The starting design is an antibody Fv set against a PDZ domain of rat membrane-associated guanylate kinase, WW and PDZ domain-containing protein 3. All structures and binding changes here are computed, and none has been checked by measurement.

Target sequence: PVELERGPRGFGFSLRGGKEYNMGLFILRLAEDGPAIKDGRIHVGDQIVEINGEPTQGITHTRAIELIQAGGNKVLLLLRPGT

Starting design: VH: EVQLVESGGGLVQPGGSLRLSCAASGFTFSRYEMNWVRQAPGKGLEWVGEILIKSFGYTTHYAESVKGRFTISRDDSKNSLYLQMNSLKTEDTAVYYCARDIDVSPGIRKASERLNPWGQGTTVTVSS VL: DIVMTQTPLSLSVTPGQPASISCKSSQSLDDGVEIISLNWVLQKPGQSPQRLIYETSKRFSGVPDRFSGSGSGTDFTLKISRVEAEDVGVYYCMQDNFKITFGQGTKLEIK

Modelled complex:
């Protein structure tokens, strides 16, 4: 699991996918100067399998964002490396 | 010298079909998601759709204006991207560009920019 | 889908003078979580589009520093501090969080 603290412009990553796109949730981008890249454990293409303890199978992109927002200034992500 | 070259454009009647190709060179094609973007005469740019890589099952997504009529495919062994256009309408008249999207290779720490480079385009005219 | 609205749609500028282009999105591009993915693209006459700005304000390599981007939420701006003859063409804003959408374009001309 990876815990990030929110920076001035968010957590420094973008999501790909969700139920409305018929795919799982993946890390799409990392901001060059954001929390996600500074952490060093998150890579583009990693699958997000839990957000703040909640499983992500079958959830929408919008719901994933809501789960992350609900954590306020922190988010806990469980990732599976992309292959 | 990354290159994308579109081909297969032409004149077709409404209701007809046409298949466009995009030949890629100078990069590892199979590691990149790919996009089609079009531009009607005198109009702005319109995203048509995307295709993901093999590890994501070659999943495709489309703009609502083309969904159900257009199919994007790729052949990684030939470094080629395709757009199959069926049930063509006059509104589909445009220059069609292919554009390289994000590199999703495992272990890359930050994304490359989307839609770089673009091809030079191929013209499709749908007219009676 | 997110609709991107540009103003003005056409702009005529004396060389050396500034130019400013506005882009509004139909919903906020800032969800407090993800990277704000607002981009600017230039299509010069007779050419395919080329990239200028990503992540609201970051210039791609080779883009002159007279181009600057700014904005947040739903309101974004591209500025050219001193317009040159080579800057003519059509400028598009573009969001690319998931399904890509473009603004209508702003044609920049030299008068």

Numbering is sequential along each chain, and binder residues are marked heavy or light. Light CDR-L1 lies between a target strand and helix, where light Val33 and Ile35 pair their backbones with target Phe11 and Phe13, and light Glu34 hydrogen-bonds to the backbone of target Leu15. Salt bridges join heavy Glu33 to target Arg16 and light Asp96 to target Arg29. Heavy CDR-H2 covers target Met23 and Phe26, while CDR-H3 reaches target Leu28, Ile37 and Val44.

Trial 1 makes heavy R109Y and K110D, and computed binding goes down. Heavy Arg109 hydrogen-bonds to the backbone of target Ile37 and Gly40; tyrosine instead rests against target Arg29, Leu30 and Val44. Heavy Asp110 loses the lysine's faint contacts, and heavy Ile108 loses its backbone bond to target Val44. The new packing may not repay the missing hydrogen bonds.

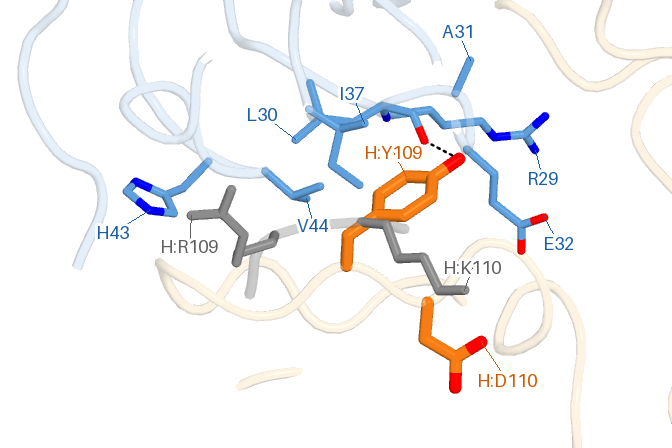
Heavy R109Y and K110D near target Arg29, Ile37 and Val44, with old side chains gray, new ones orange and target residues blue. Only one of the repeated predictions is pictured each time, with dashes for its possible hydrogen bonds; a bond that most other predictions lack is treated as absent in the text.

Trial 2, heavy L52I with light G32I, is predicted to weaken binding. Originally, heavy Leu52 touches target Met23 and the light Gly32 backbone bonds to target Arg6. The variant cannot be placed reliably, so its contacts are unknown. One possibility is that branched isoleucine resists a loop shape that glycine permits.

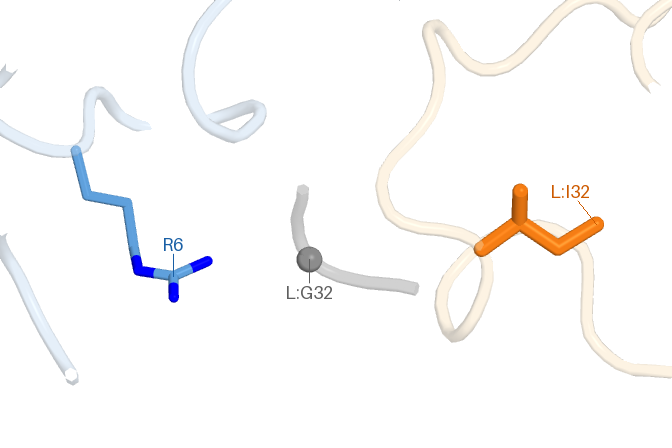
Light G32I beside target Arg6, with the variant overlaid on the earlier pose.

In trial 3, heavy F56L and R109P leave computed binding about the same. Leucine preserves the hydrophobic contact with target Phe26. Proline sits against target Ile37 but cannot donate arginine's hydrogen bonds, and heavy Ile108 again loses its bond to target Val44. Those losses alone therefore seem insufficient to explain trial 1.

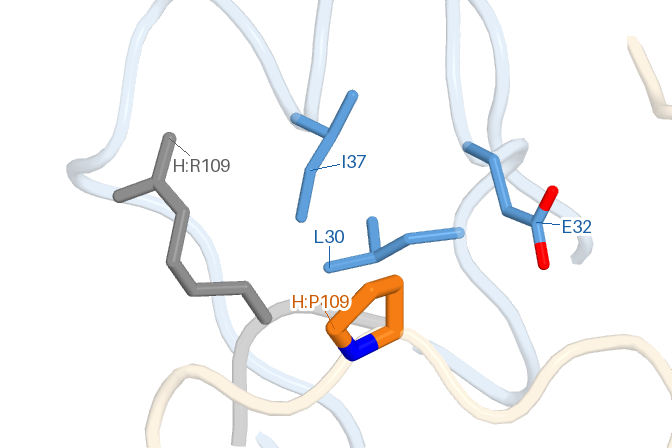
Heavy R109P near target Leu30, Glu32 and Ile37, with the old binder overlaid on the new pose.

Trial 4 pairs heavy S55D with light Y54N, and the modelled interaction holds steady. Aspartate still meets target Thr83, though without serine's hydrogen bond, while asparagine gives up a glancing contact with target Glu32. Neither original contact looks essential.

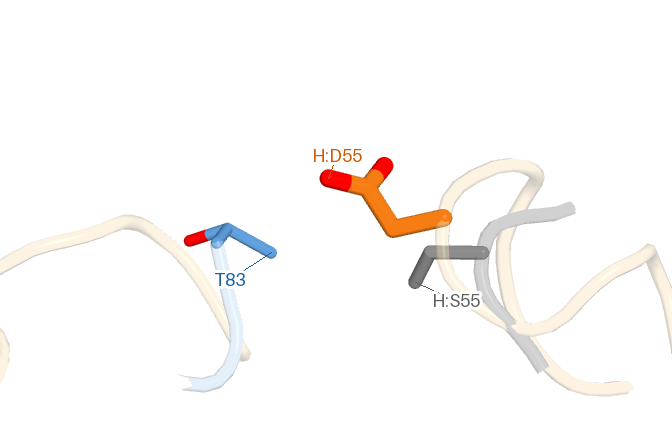
Heavy S55D beside target Thr83.

With heavy I108N and light Y54L, trial 5 brings no clear change in predicted binding. Heavy Asn108 only brushes target His43 and Val44, without the earlier backbone bond, and heavy Arg109 releases target Gly40. Light Leu54 makes no lasting contact. This edge of the interface appears tolerant of loosening.

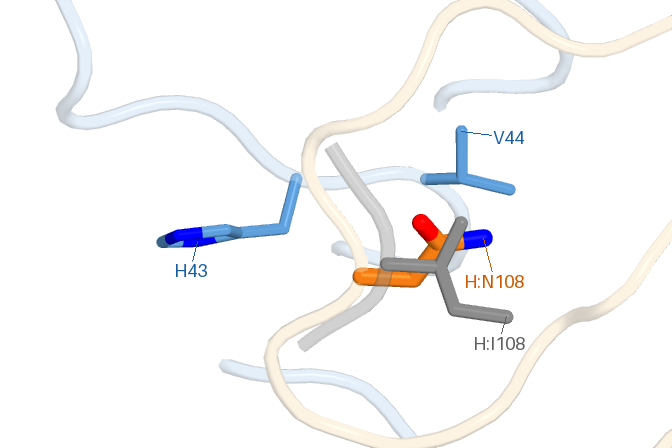
Heavy I108N near target His43 and Val44.

Trial 6 introduces heavy F56Q and I102N, and computed binding stays level. Glutamine gives up the ring's packing against target Phe26, asparagine meets target Val44 instead of Leu28, and heavy Leu52 leaves target Met23. New contacts, including a hydrogen bond from light Glu34 to target His61, may compensate.

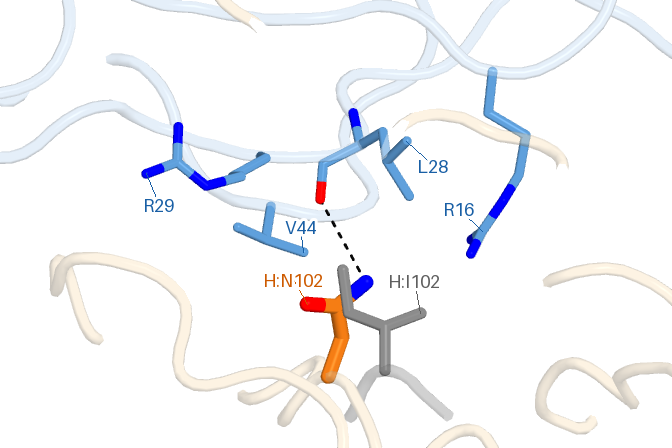
Heavy I102N near target Leu28 and Val44.

After light V33L and I35Y in trial 7, the design is about as likely to bind, by the model. Both positions lose their backbone pairing, and light Glu34 loses its bond to target Leu15. Both larger side chains, however, lie against target Phe13 and Ser14, so packing may stand in for hydrogen bonding. The starting design remains the running best.

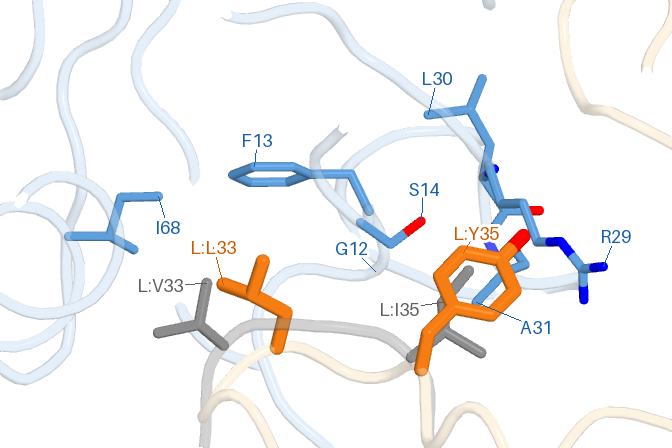
Light V33L and I35Y among target Phe13, Ser14, Arg29 and Ile68.

Trial 8 makes heavy K110T and light D31N, and computed binding goes up. Threonine, like lysine, only grazes the target. Asparagine keeps aspartate's packing against target Ile65 and its backbone bond to target Gln69, while heavy Phe56 gains contact with target Met23. A neutral amide may suit the hydrophobic isoleucine better than a charge does, but neither mutation is tested alone. Both enter the running best.

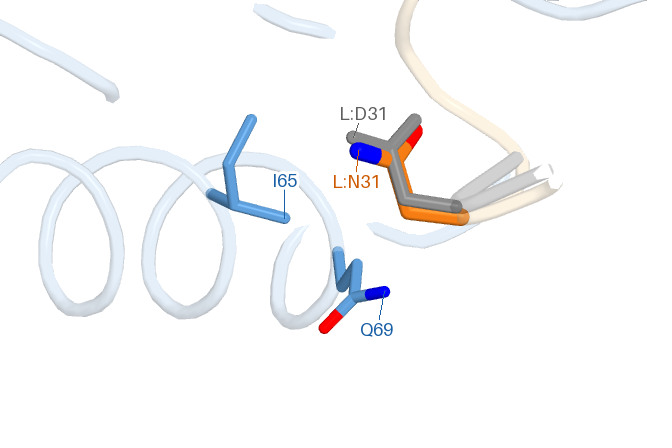
Light D31N beside target Ile65 and Gln69.

In trial 9, light V33D and F98N make the modelled interaction weaker. Valine pairs with the backbone of target Phe11 and packs against the target helix at Ile65, Ile68 and Gln69; aspartate makes only marginal contacts, plausibly because burying its charge is costly. Light Glu34 also loses its bond to target Leu15. Light Asn98 keeps contact with target Tyr21 and bonds to the backbone of target Gly17, but loses the ring's contact with target His61.

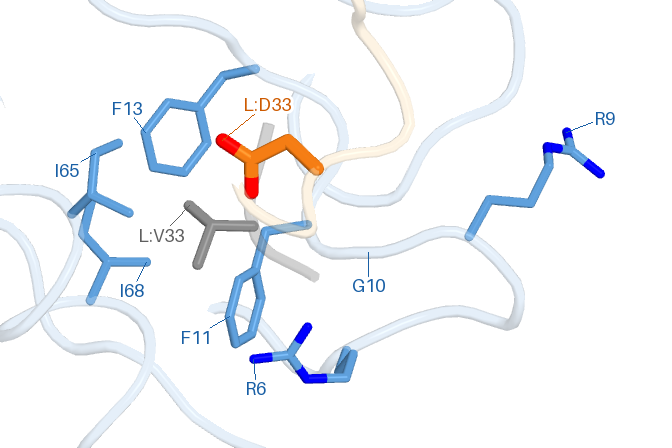
Light V33D near target Phe11, Phe13, Ile65 and Ile68.

Trial 10 combines heavy R114D with light S37Y and is predicted to weaken binding. Replacing heavy Arg114 removes a positive charge near target Arg29, but also its packing there, and aspartate finds no stable partner. Tyrosine trades serine's hydrogen bond to that same arginine for packing. The pose shifts, perhaps to accommodate the ring, and even a new salt bridge from heavy Glu50 to target Arg16 does not rescue it.

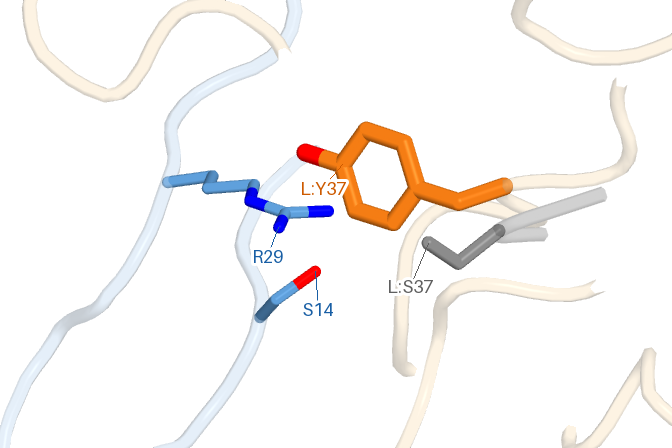
Light S37Y beside target Ser14 and Arg29.

With heavy T110K and light N31Q in trial 11, computed binding goes down. The restored lysine scarcely reaches the target. Glutamine keeps the backbone bond to target Gln69 but loses target Ile65, and the loop's bonds to target Phe11 and Leu15 disappear. The longer amide may unsettle CDR-L1, although the lysine could also contribute.

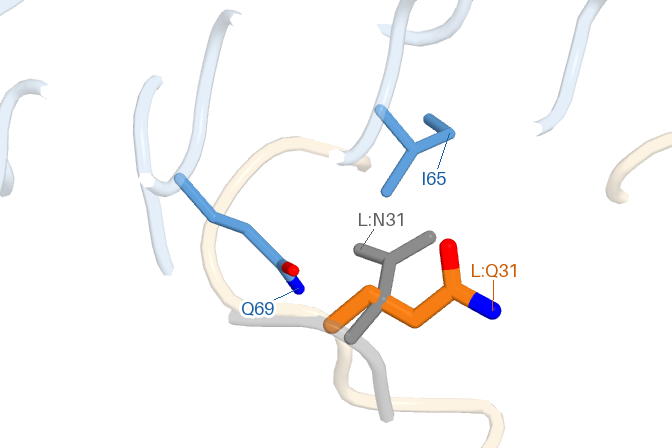
Light N31Q beside target Ile65 and Gln69.

Trial 12 brings heavy E33D and light K99L, and the modelled interaction gets stronger. The shorter acid retains the salt bridge to target Arg16, and leucine settles against target Tyr21, which lysine only skims. Nearby, light Phe98 adds contacts with target Arg16 and Gly17, and light Asp96 adds a backbone bond to target Arg29, though light Val33 loses target Ile65. A closer hydrophobic fit around CDR-L3 is a plausible reason. Both mutations are carried forward.

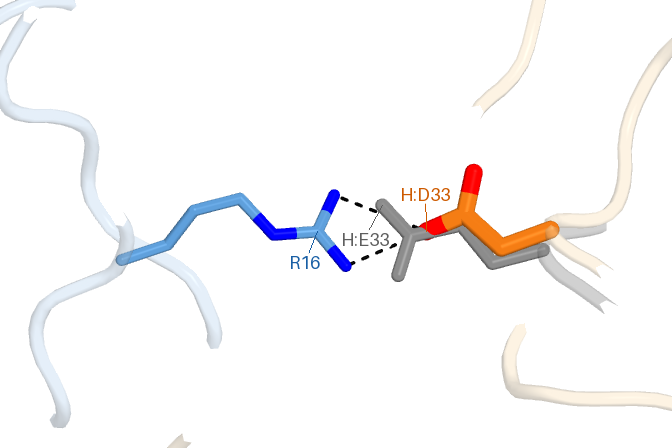
Heavy E33D beside target Arg16.

In trial 13, heavy S55Y and light E34V leave predicted binding roughly unchanged. Where serine hardly reaches target Thr83, tyrosine covers target Phe26, Gly82 and Thr83 and bonds to the backbone of target Gly45. Valine keeps contact with target Ser14 but forfeits glutamate's hold on target Leu15 and Ile65. A gain and a loss may cancel, and neither mutation is kept.

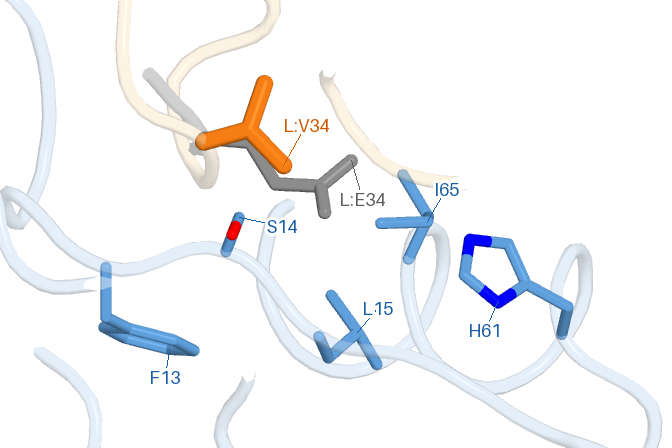
Light E34V near target Ser14, Leu15 and Ile65.

Trial 14, heavy F56Y with D103E, is predicted to strengthen binding. Phenylalanine in the running best contacts target Phe26; tyrosine keeps that contact and extends to target Arg16 and Met23. A ring with a polar tip may suit this mixed hydrophobic and charged patch. Heavy Glu103 just reaches target Val44, where aspartate has no steady contact, and may share the credit. Both join the running best.

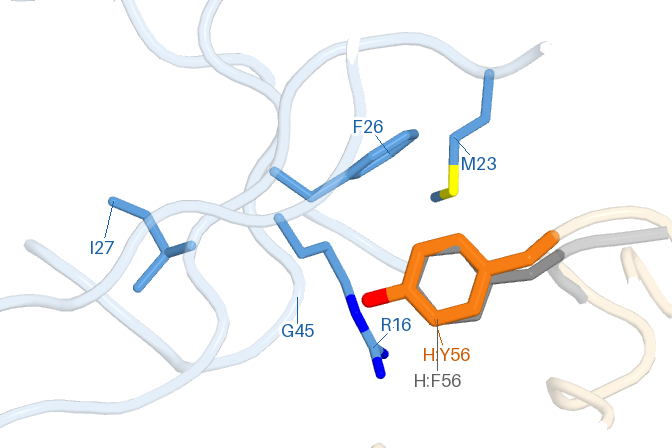
Heavy F56Y among target Arg16, Met23 and Phe26.

After light E34R and Y54N in trial 15, the design is less likely to bind, by the model. Arginine loses glutamate's packing against target Ser14 and Ile65 and its bond to target Leu15, merely brushing target Arg9 and Phe13. Light Ser37 also loses its bond to target Arg29. Light Y54N again drops a faint contact with target Glu32; since trial 4 tolerates it, the charge reversal is the likelier cause.

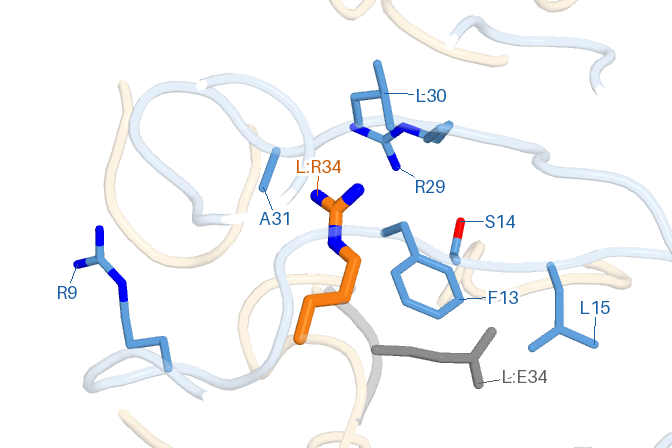
Light E34R near target Arg9, Phe13, Ser14 and Leu15.

The overall best is the design from trial 14, predicted to bind far better than the start. It carries heavy E33D, F56Y, D103E and K110T, with light D31N and K99L.

Final design: VH: EVQLVESGGGLVQPGGSLRLSCAASGFTFSRYDMNWVRQAPGKGLEWVGEILIKSYGYTTHYAESVKGRFTISRDDSKNSLYLQMNSLKTEDTAVYYCARDIEVSPGIRTASERLNPWGQGTTVTVSS VL: DIVMTQTPLSLSVTPGQPASISCKSSQSLDNGVEIISLNWVLQKPGQSPQRLIYETSKRFSGVPDRFSGSGSGTDFTLKISRVEAEDVGVYYCMQDNFLITFGQGTKLEIK

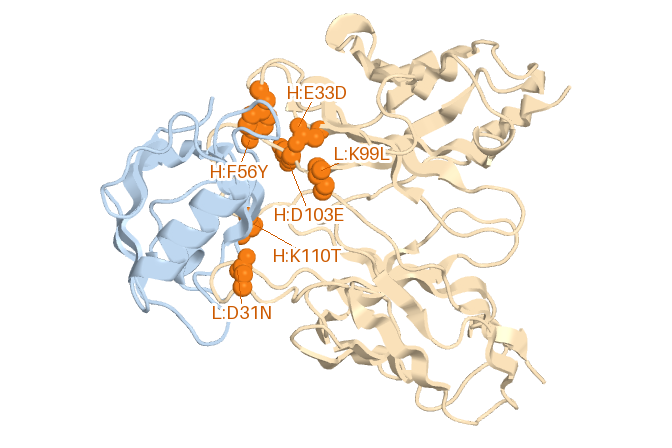
The final complex, with the target pale blue, the binder pale orange and side chains that differ from the start as orange spheres.

Against this target, the predictions favor a light CDR-L1 that hydrogen-bonds along target Phe11 to Leu15. That means a short neutral amide at light 31, glycine at light 32, hydrophobic side chains at light 33 and 35, and preferably glutamate at light 34. They favor acids at heavy 33 and 50 facing target Arg16, and light Asp96 and the small, polar light Ser37 facing target Arg29. Hydrophobic side chains at light 98 and 99 cover target Tyr21, while heavy Leu52 and Tyr56 cover the patch around target Met23 and Phe26. The hydrogen bonds from heavy 55, 108 and 109 appear more dispensable.

The predictions argue against an acid at light 33, arginine at light 34, and bulk at light 32 or 37. Because the mutations come in pairs, each single-position preference remains an inference.